Reading a nanobody interface through its side chains

The nanobody covers a mostly helical patch, with an adjoining loop, on a polymerase beta nucleotidyltransferase domain-containing protein from Synergistales. The patch mixes aromatic rings with charged side chains.

Target sequence: MLSDTSLTFIRSVAEEYGAARVWLFGSCLTGPEGEAKDIDLAVEGLSSKDYHAFWDRLLWADELGGKPVDVIRVEDNGFLVPIILDEGAEIYADREPQKIALHRV

Starting nanobody: QLQLVESGGGLVQAGGSMRLSCAASGSIIDASMGWHRQAPGKQRELVAAIYEEYPIYDDSVKGRFTISRDNTKNTVYLQMNSLKVEDTAVYYCARRDILSSNKAYWGQGTQVTVSS

A model of the two together, with the target as the first chain:
Amino acid sequence: MLSDTSLTFIRSVAEEYGAARVWLFGSCLTGPEGEAKDIDLAVEGLSSKDYHAFWDRLLWADELGGKPVDVIRVEDNGFLVPIILDEGAEIYADREPQKIALHRV
Amino acid sequence: QLQLVESGGGLVQAGGSMRLSCAASGSIIDASMGWHRQAPGKQRELVAAIYEEYPIYDDSVKGRFTISRDNTKNTVYLQMNSLKVEDTAVYYCARRDILSSNKAYWGQGTQVTVSS
């Protein structure tokens, strides 16, 4: 699982870039806190330019401990998007995140 | 093994300009290419990075520095204008794969010294 410090940083970057929603998925959803090896995110509400900048900002961030970061853009509709929306954890929304509550149930 | 070689560093007066180059021994198309710097007694910090045509900058250099890439020459550039004494550091070229690898590659560094 990701640490609270890592989650707080990811949320701050999402706010800085004006993302609408961000999900965490993959192996970082489970296991002991702070022991995730990889960071897998999906983001909604960024243009292609801002999505690449958002990814690159996280990739080089010392705050994330140099872990690999993969970011999927929801609007690109890759085959993983339905799985992420169904099984992922919504960690950021620019408004109240109703989808987090549904996925946890 | 991929090698990154920085060049273009040296001494410059405050207010001046300098261009750094980073030559890679292999293709840079699928990578984020970055410039980091380390001042004496400080931690290494990101200056600028670029993936495809999308640059990002540290707030301290926005409007003064420009990162660019030439994929046909496997080379990344950092144009530094309006240089300040605070920009004095060793500048490192760095590469990180976006899609298939978590490995980072670093150059040996080039010294930039800004005199008042």
């Amino acid at each position: 699982m990701l640490s609270d410090t890592s989650l707080t940083f990811i949320r701050s970057v999402a706010e800085e870039y004006g993302a609408a929603r961000v999900w965490l998925f993959g192996s970082c959803l489970t296991g002991p806190e702070g022991e995730a090896k990889d960071i897998d995110l999906a983001v909604e509400g960024l243009s292609s330019k801002d999505y690449h900048a958002f990814w690159d900002r996280l990739l080089w961030a010392d705050e994330l401990g140099g872990k690999p970061v993969d970011v999927i853009r929801v609007e690109d509709n890759g085959f993983l998007v339905p799985i992420i929306l169904d099984e992922g954890a919504e960690i950021y929304a620019d408004r109240e995140p109703q989808k987090i509550a549904l996925h946890r149930v | 093994q991929l090698q990154l070689v920085e060049s273009g560093g040296g001494l410059v007066q405050a207010g001046g300009s300098m261009r750094l180059s980073c030559a890679a021994s292999g293709s840079i198309i699928d990578a984020s290419m970055g410039w980091h710097r380390q001042a004496p007694g400080k931690q290494r910090e990101l200056v600028a990075a670029i993936y495809e045509e999308y640059p990002i900058y540290d707030d301290s250099v926005k409007g003064r520095f420009t990162i660019s890439r030439d994929n046909t020459k496997n080379t990344v550039y950092l144009q530094m204008n309006s240089l300040k004494v605070e920009d004095t550091a060793v500048y490192y070229c760095a590469r990180r794969d976006i899609l298939s690898s978590n490995k980072a590659y670093w150059g040996q560094g080039t010294q930039v010294t800004v005199s008042s």

Every structure and binding change here is a computer prediction, and none has been measured. Residues are numbered sequentially along each chain, without an antibody scheme. Each mutant is built on and compared with the baseline, the best design so far.

At the start, binder residues S32, H36, L46, A94, R96 and W106 surround the target's W60. CDR2 lies along the target helix, and CDR3 reaches the loop.

The binder's L99, in CDR3, has no lasting contact with the target, so what does L99->Y do? Computed binding stays about level, and the baseline stands. Tyrosine finds no steady partner either, which probably explains the indifference.

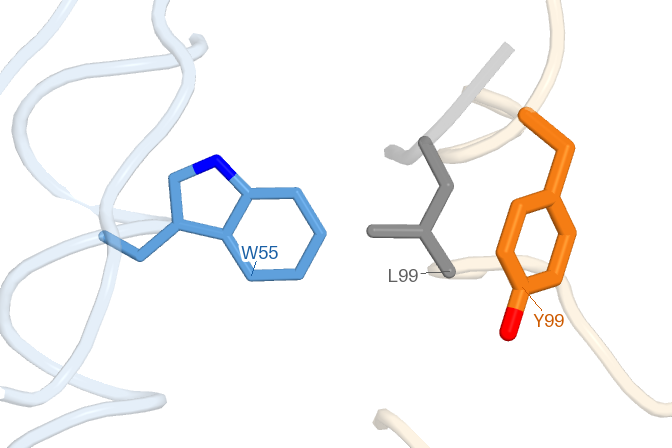
L99->Y is shown with target W55, the old side chain in gray, the new in orange and the target in blue. Here and below, any dashes link polar atoms that lie close in one sampled model; the text counts only contacts that most of the models share.

In CDR2, A49 grazes target D56 and W60, while I56 rests against target A53, D56 and R57. What follows from A49->R/I56->E? There is a predicted loss, with no reliable placement of the nanobody. Two new charges may be hard to accommodate where nonpolar groups sat.

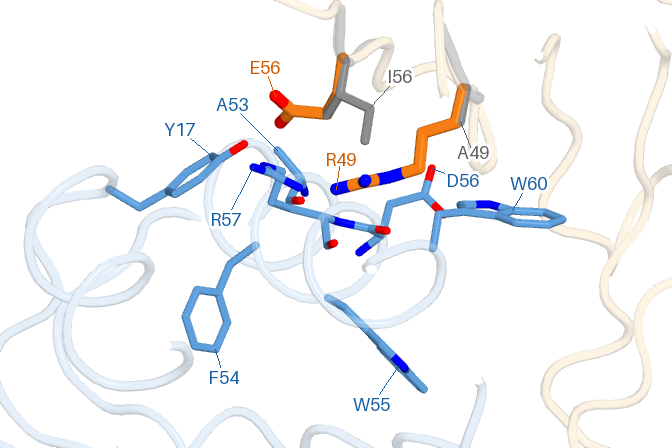
A49->R/I56->E is overlaid on the baseline pose near target A53, D56, R57 and W60.

N102 in CDR3 leans on the target's P68. How does N102->A fare? Computed binding goes up, and this mutant becomes the baseline. Alanine keeps the contact, and its methyl group plausibly suits the nonpolar proline ring better than an amide does.

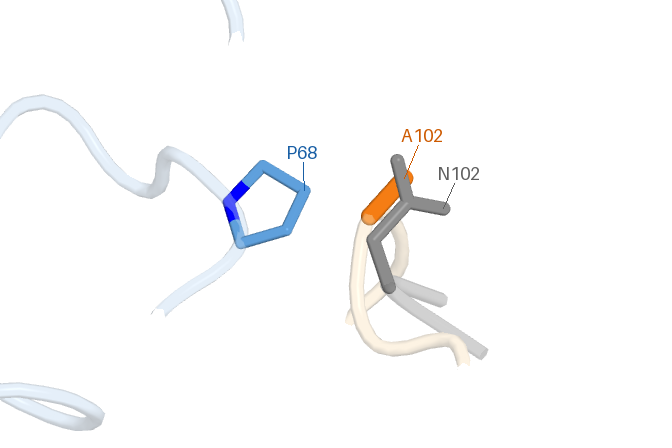
N102->A appears beside target P68.

Nearby, the binder's A104 only brushes target W60. What happens with A104->K? The predicted loss is large, and no dependable bound arrangement emerges. The long, charged side chain may be difficult to fit in this particular baseline, though the contacts do not show why.

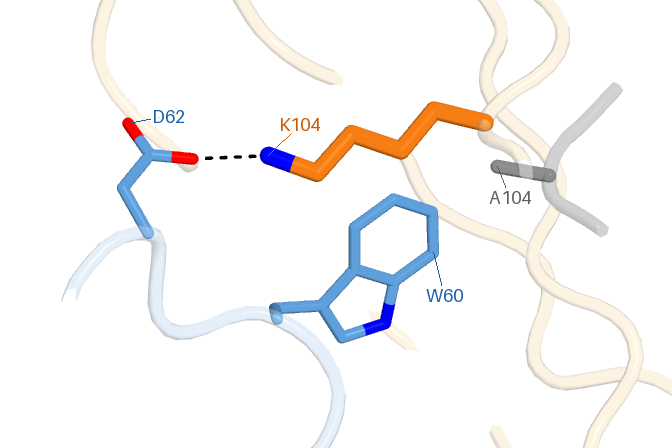
A104->K is drawn with target W60 and D62.

Y51 in CDR2 lies against the target's H52. Where does Y51->L take us? It brings a predicted gain and is carried forward. Leucine touches target H52, W55 and D56, suggesting that its branched shape fits this stretch of helix better than a flat ring.

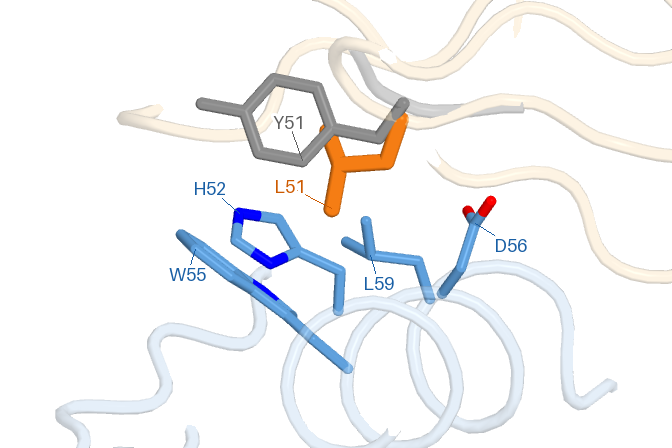
Y51->L sits among target H52, W55, D56 and L59.

R96 in CDR3 hydrogen-bonds to the backbone of target L59 and G66, and presses against both and W60. What comes of R96->T? Computed binding goes down sharply, leaving no convincing pose. Threonine is short and branches near the main chain, so it probably cannot reach those backbone groups.

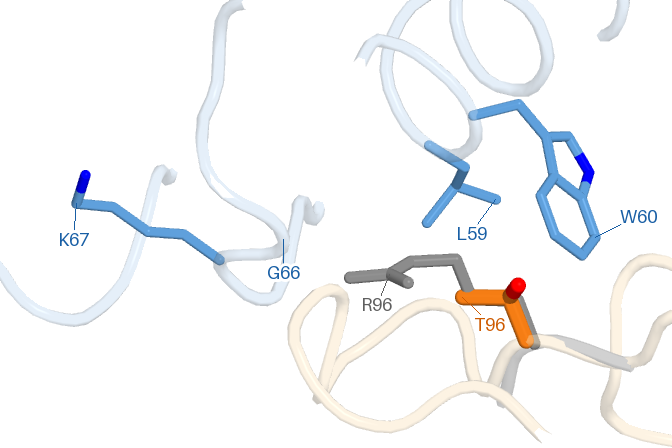
R96->T is overlaid on the baseline pose with target L59, W60, G66 and K67.

The binder's I50, in CDR2, makes only glancing contact with target D56. Does I50->H matter? It gives a large predicted loss. Histidine touches D56 just as lightly, so the contacts leave this result unexplained.

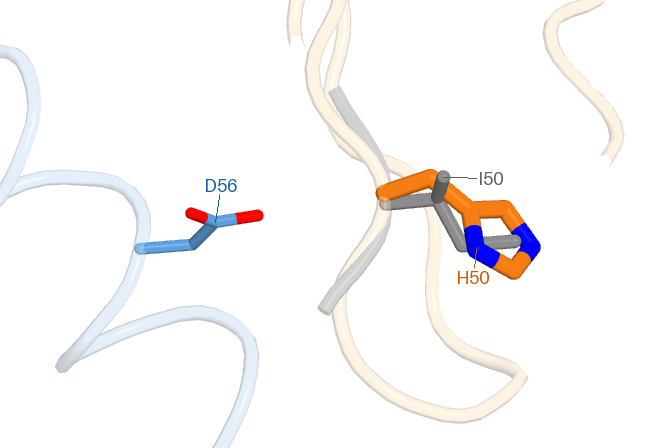
I50->H is shown with target D56.

Suppose the binder's A49, still skimming target D56 and W60, receives a ring through A49->Y. What then? Computed binding goes far down. Yet tyrosine packs against both residues, binder E52 gains a hydrogen bond to target H52, and binder A104 settles against W60. More contacts need not mean a better fit, and the extra bulk may strain a tight space.

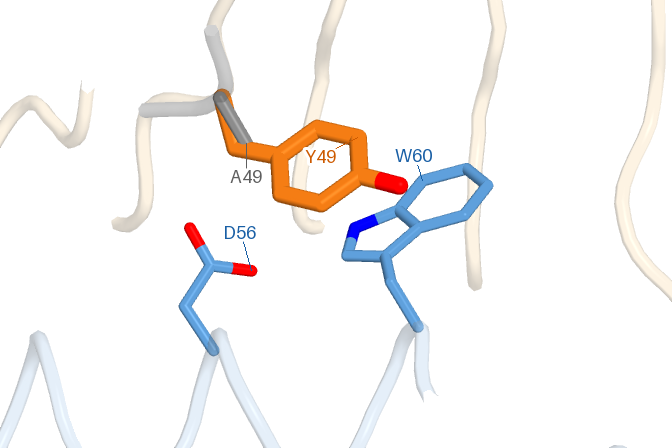
A49->Y appears with target D56 and W60.

The binder's L51 meets target H52, W55 and D56, and its A102 meets P68. How does L51->H/A102->V compare? The result is a large predicted loss. Histidine keeps the packing with H52 and W55 and has a backbone hydrogen bond to D56, but valine has no steady contact, and binder R96 stops packing against target G66. A looser hold on the loop may contribute, though neither edit can be singled out.

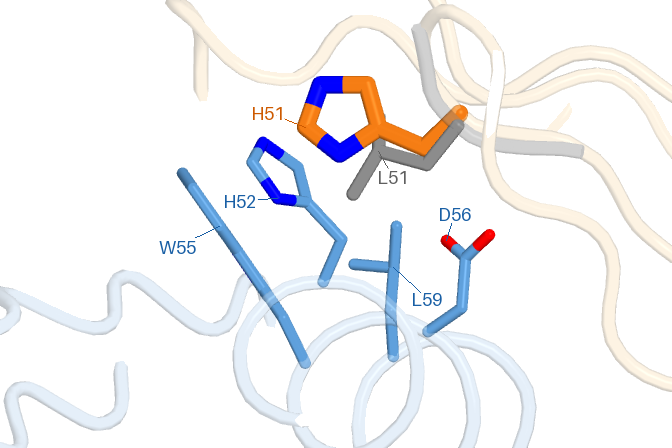
L51->H is drawn among target H52, W55, D56 and L59.

Return to the binder's R96, which bonds to the target backbone at L59 and G66 and lies against W60. What does the nonpolar R96->I do? Computed binding goes down steeply, and the pose becomes uncertain. Isoleucine's side chain cannot donate a hydrogen bond, which is a likely cause.

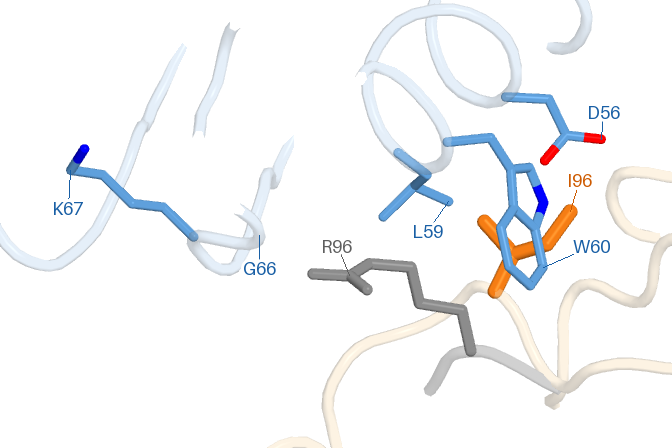
R96->I is overlaid on the baseline pose near target L59, W60 and G66.

What about L51->Y/S101->G, which replaces the leucine against target H52, W55 and D56, and a CDR3 serine that grazes P68? A large predicted loss follows. Tyrosine packs only against H52, and glycine brushes G66 and P68. Binder I56 gains contact with target R57, while binder E52 loses its packing against target H52. This agrees with the earlier preference for leucine, though glycine may add to the cost.

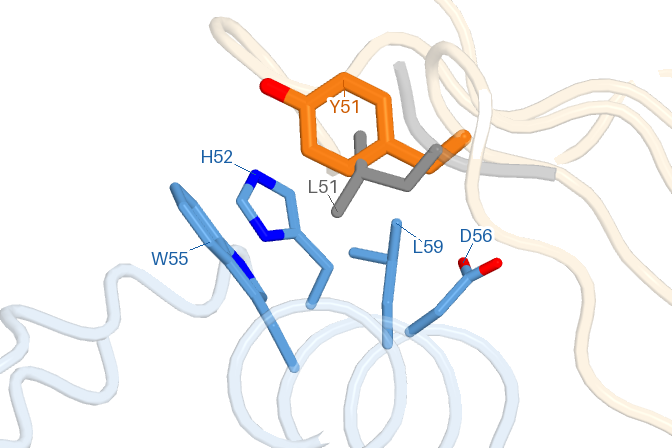
L51->Y is shown with target H52, W55, D56 and L59.

The binder's A102 sits against target P68. What if A102->M lengthens it? Computed binding is essentially unchanged, and alanine stays. Methionine only skims P68, while hydrogen bonds appear from binder E52 to target H52 and from binder R96 to the backbone of target K67. These shifts may cancel.

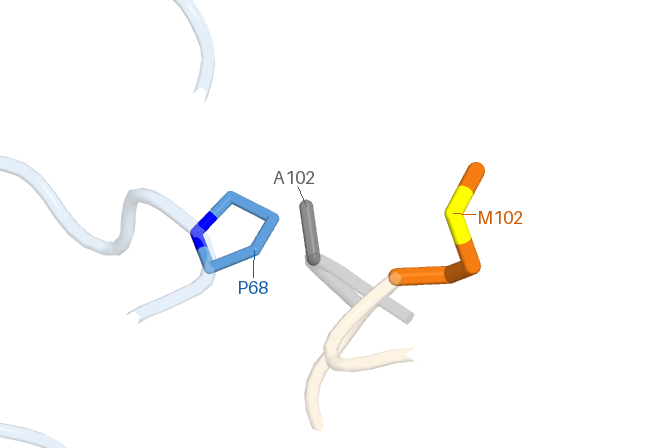
A102->M appears beside target P68, with the baseline overlaid on the mutant's pose.

In CDR3, L99 still lacks a steady partner and A104 scarcely reaches target W60. What should we expect of L99->G/A104->K? Computed binding goes up, and both edits enter the baseline. Lysine forms a salt bridge with target D62, and glycine brushes P68. Binder A49 now packs against target W60, binder E52 bonds to target H52, and binder R96 trades packing at G66 for a bond to the K67 backbone.

The same lysine gave a large predicted loss earlier. Glycine's flexibility may let CDR3 position it, but the baseline has also acquired L51 since then, so the cause is not isolated.

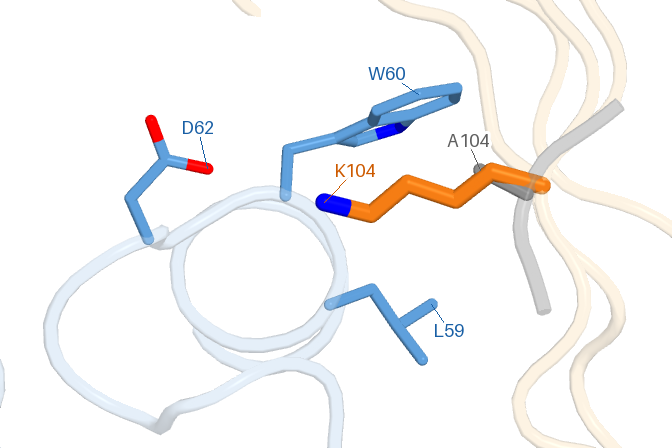
A104->K is drawn with target L59, W60 and D62.

Y54 in CDR2 hydrogen-bonds to target S48 and covers K49 and H52, while binder R96 now bonds to the backbone of target L59, G66 and K67. How does Y54->L/R96->I turn out? It is a predicted loss. Leucine touches target K49 and A53, and isoleucine touches L59 and W60, but their predecessors' hydrogen bonds vanish, as does that of binder E52. A backbone bond between binder I50 and target D56, and a salt bridge between binder E53 and target K49, apparently fail to compensate.

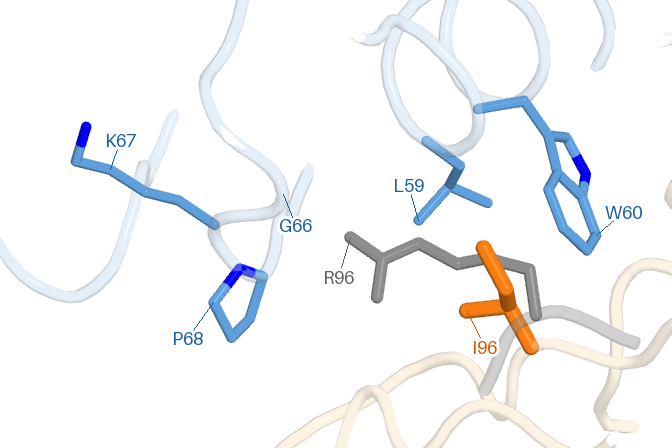
R96->I is shown with target L59, W60, G66, K67 and P68.

The binder's E52 packs against and hydrogen-bonds to the target's H52, and its S101 grazes P68. What is the effect of E52->H/S101->L? Computed binding goes down. The new histidine keeps a hydrogen bond but loses the packing, and leucine finds no lasting contact. Either edit could be responsible.

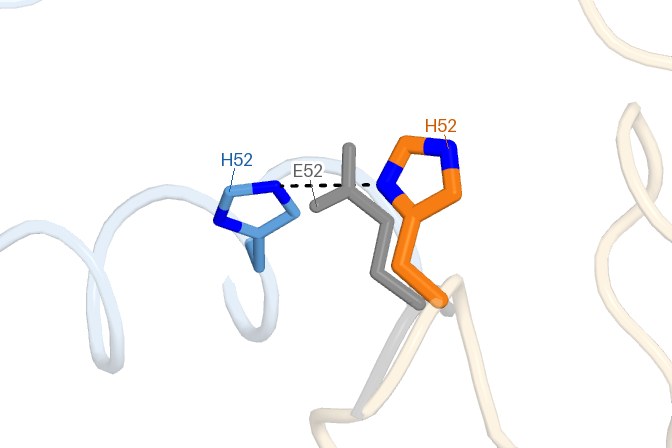
The binder's E52->H appears beside the target's H52.

In CDR3, R95 lightly touches target W60, while R96 lies against L59 and W60 and bonds to the target backbone. What do two aromatic rings, R95->F/R96->W, bring? They bring a large predicted loss and no trustworthy pose. Added bulk and lost hydrogen bonds are both plausible reasons.

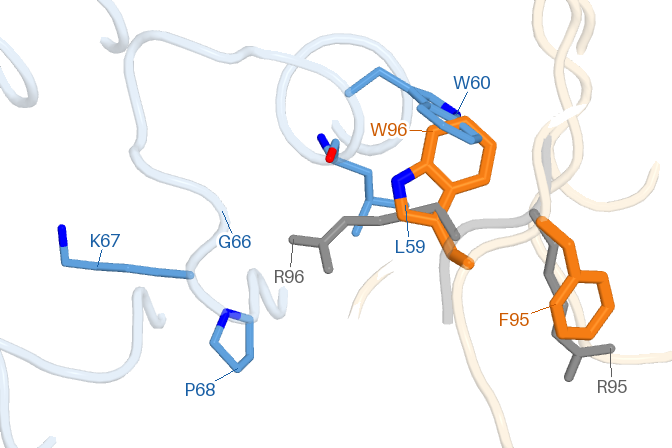
R95->F/R96->W is overlaid on the baseline pose near target L59, W60, G66 and K67.

S32 in CDR1 hydrogen-bonds to target D56 and W60, and binder Y54 to target S48. Where does S32->K/Y54->F land? Computed binding goes down a long way, and the nanobody cannot be placed with confidence. Both hydroxyls are gone, and lysine may crowd W60, but the effects cannot be separated.

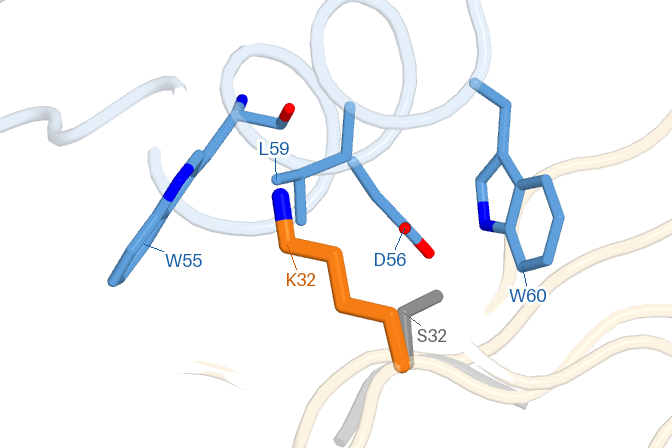
S32->K is overlaid on the baseline pose with target W55, D56, L59 and W60.

Given the bonds from binder R96 to target L59, G66 and K67, what does R96->N do? Computed binding holds roughly steady, and the baseline keeps arginine. Asparagine retains the bond to the L59 backbone and the packing against W60. Those contacts may be enough here, even without a positive charge.

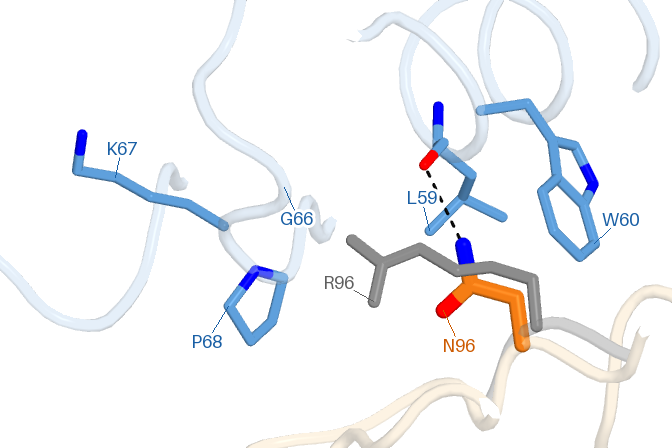
R96->N is drawn with target L59, W60, G66, K67 and P68.

And if that same arginine, with its backbone bonds and its place against target L59 and W60, undergoes R96->W alone? The predicted loss is large, with no settled pose. The rigid ring probably cannot fit while offering a hydrogen bond to L59.

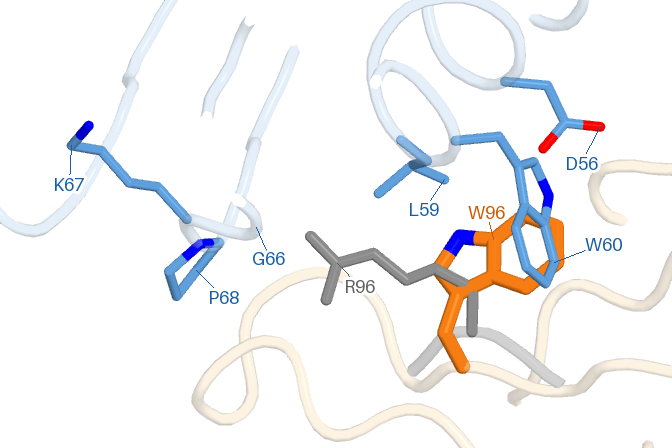
R96->W is overlaid on the baseline pose near target L59, W60, G66 and K67.

The best design overall carries Y51->L/L99->G/N102->A/A104->K. It shows a large predicted gain over the start and has a confidently modelled interface.

Final nanobody: QLQLVESGGGLVQAGGSMRLSCAASGSIIDASMGWHRQAPGKQRELVAAILEEYPIYDDSVKGRFTISRDNTKNTVYLQMNSLKVEDTAVYYCARRDIGSSAKKYWGQGTQVTVSS

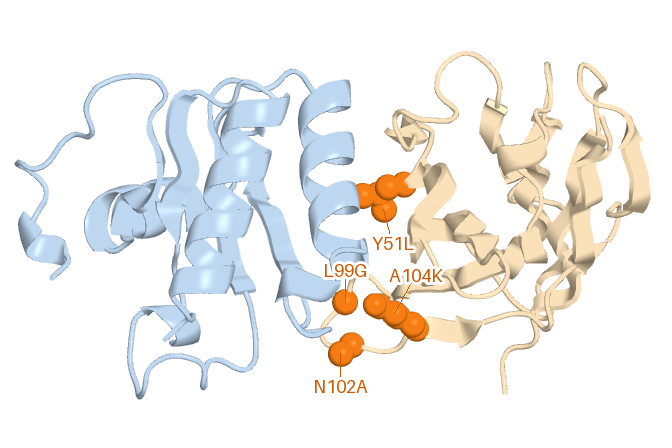
The final complex shows the target in pale blue and the binder in pale orange, with side chains that differ from the start as orange spheres.

So what does this target want? The predictions favor a close fit around its W60, supplied by binder S32, H36, L46, A49, A94 and R96, with the small S32 also bonding to target D56. Binder position 96 appears to need a side chain that both lies against W60 and bonds to the target's L59 backbone, as arginine and asparagine do.

Along the helix, the favored binder has leucine at 51, keeps the nonpolar I50, I56 and I98, and offers hydrogen bonds from E52 and Y54. Alanine at 102 suits target P68, with methionine about equal. Lysine at 104 pairs with target D62, but is favored only in the design that also has G99 and L51. The predictions argue against bulk at binder position 49, histidine at 50, rings at 51, and threonine, isoleucine or tryptophan at 96.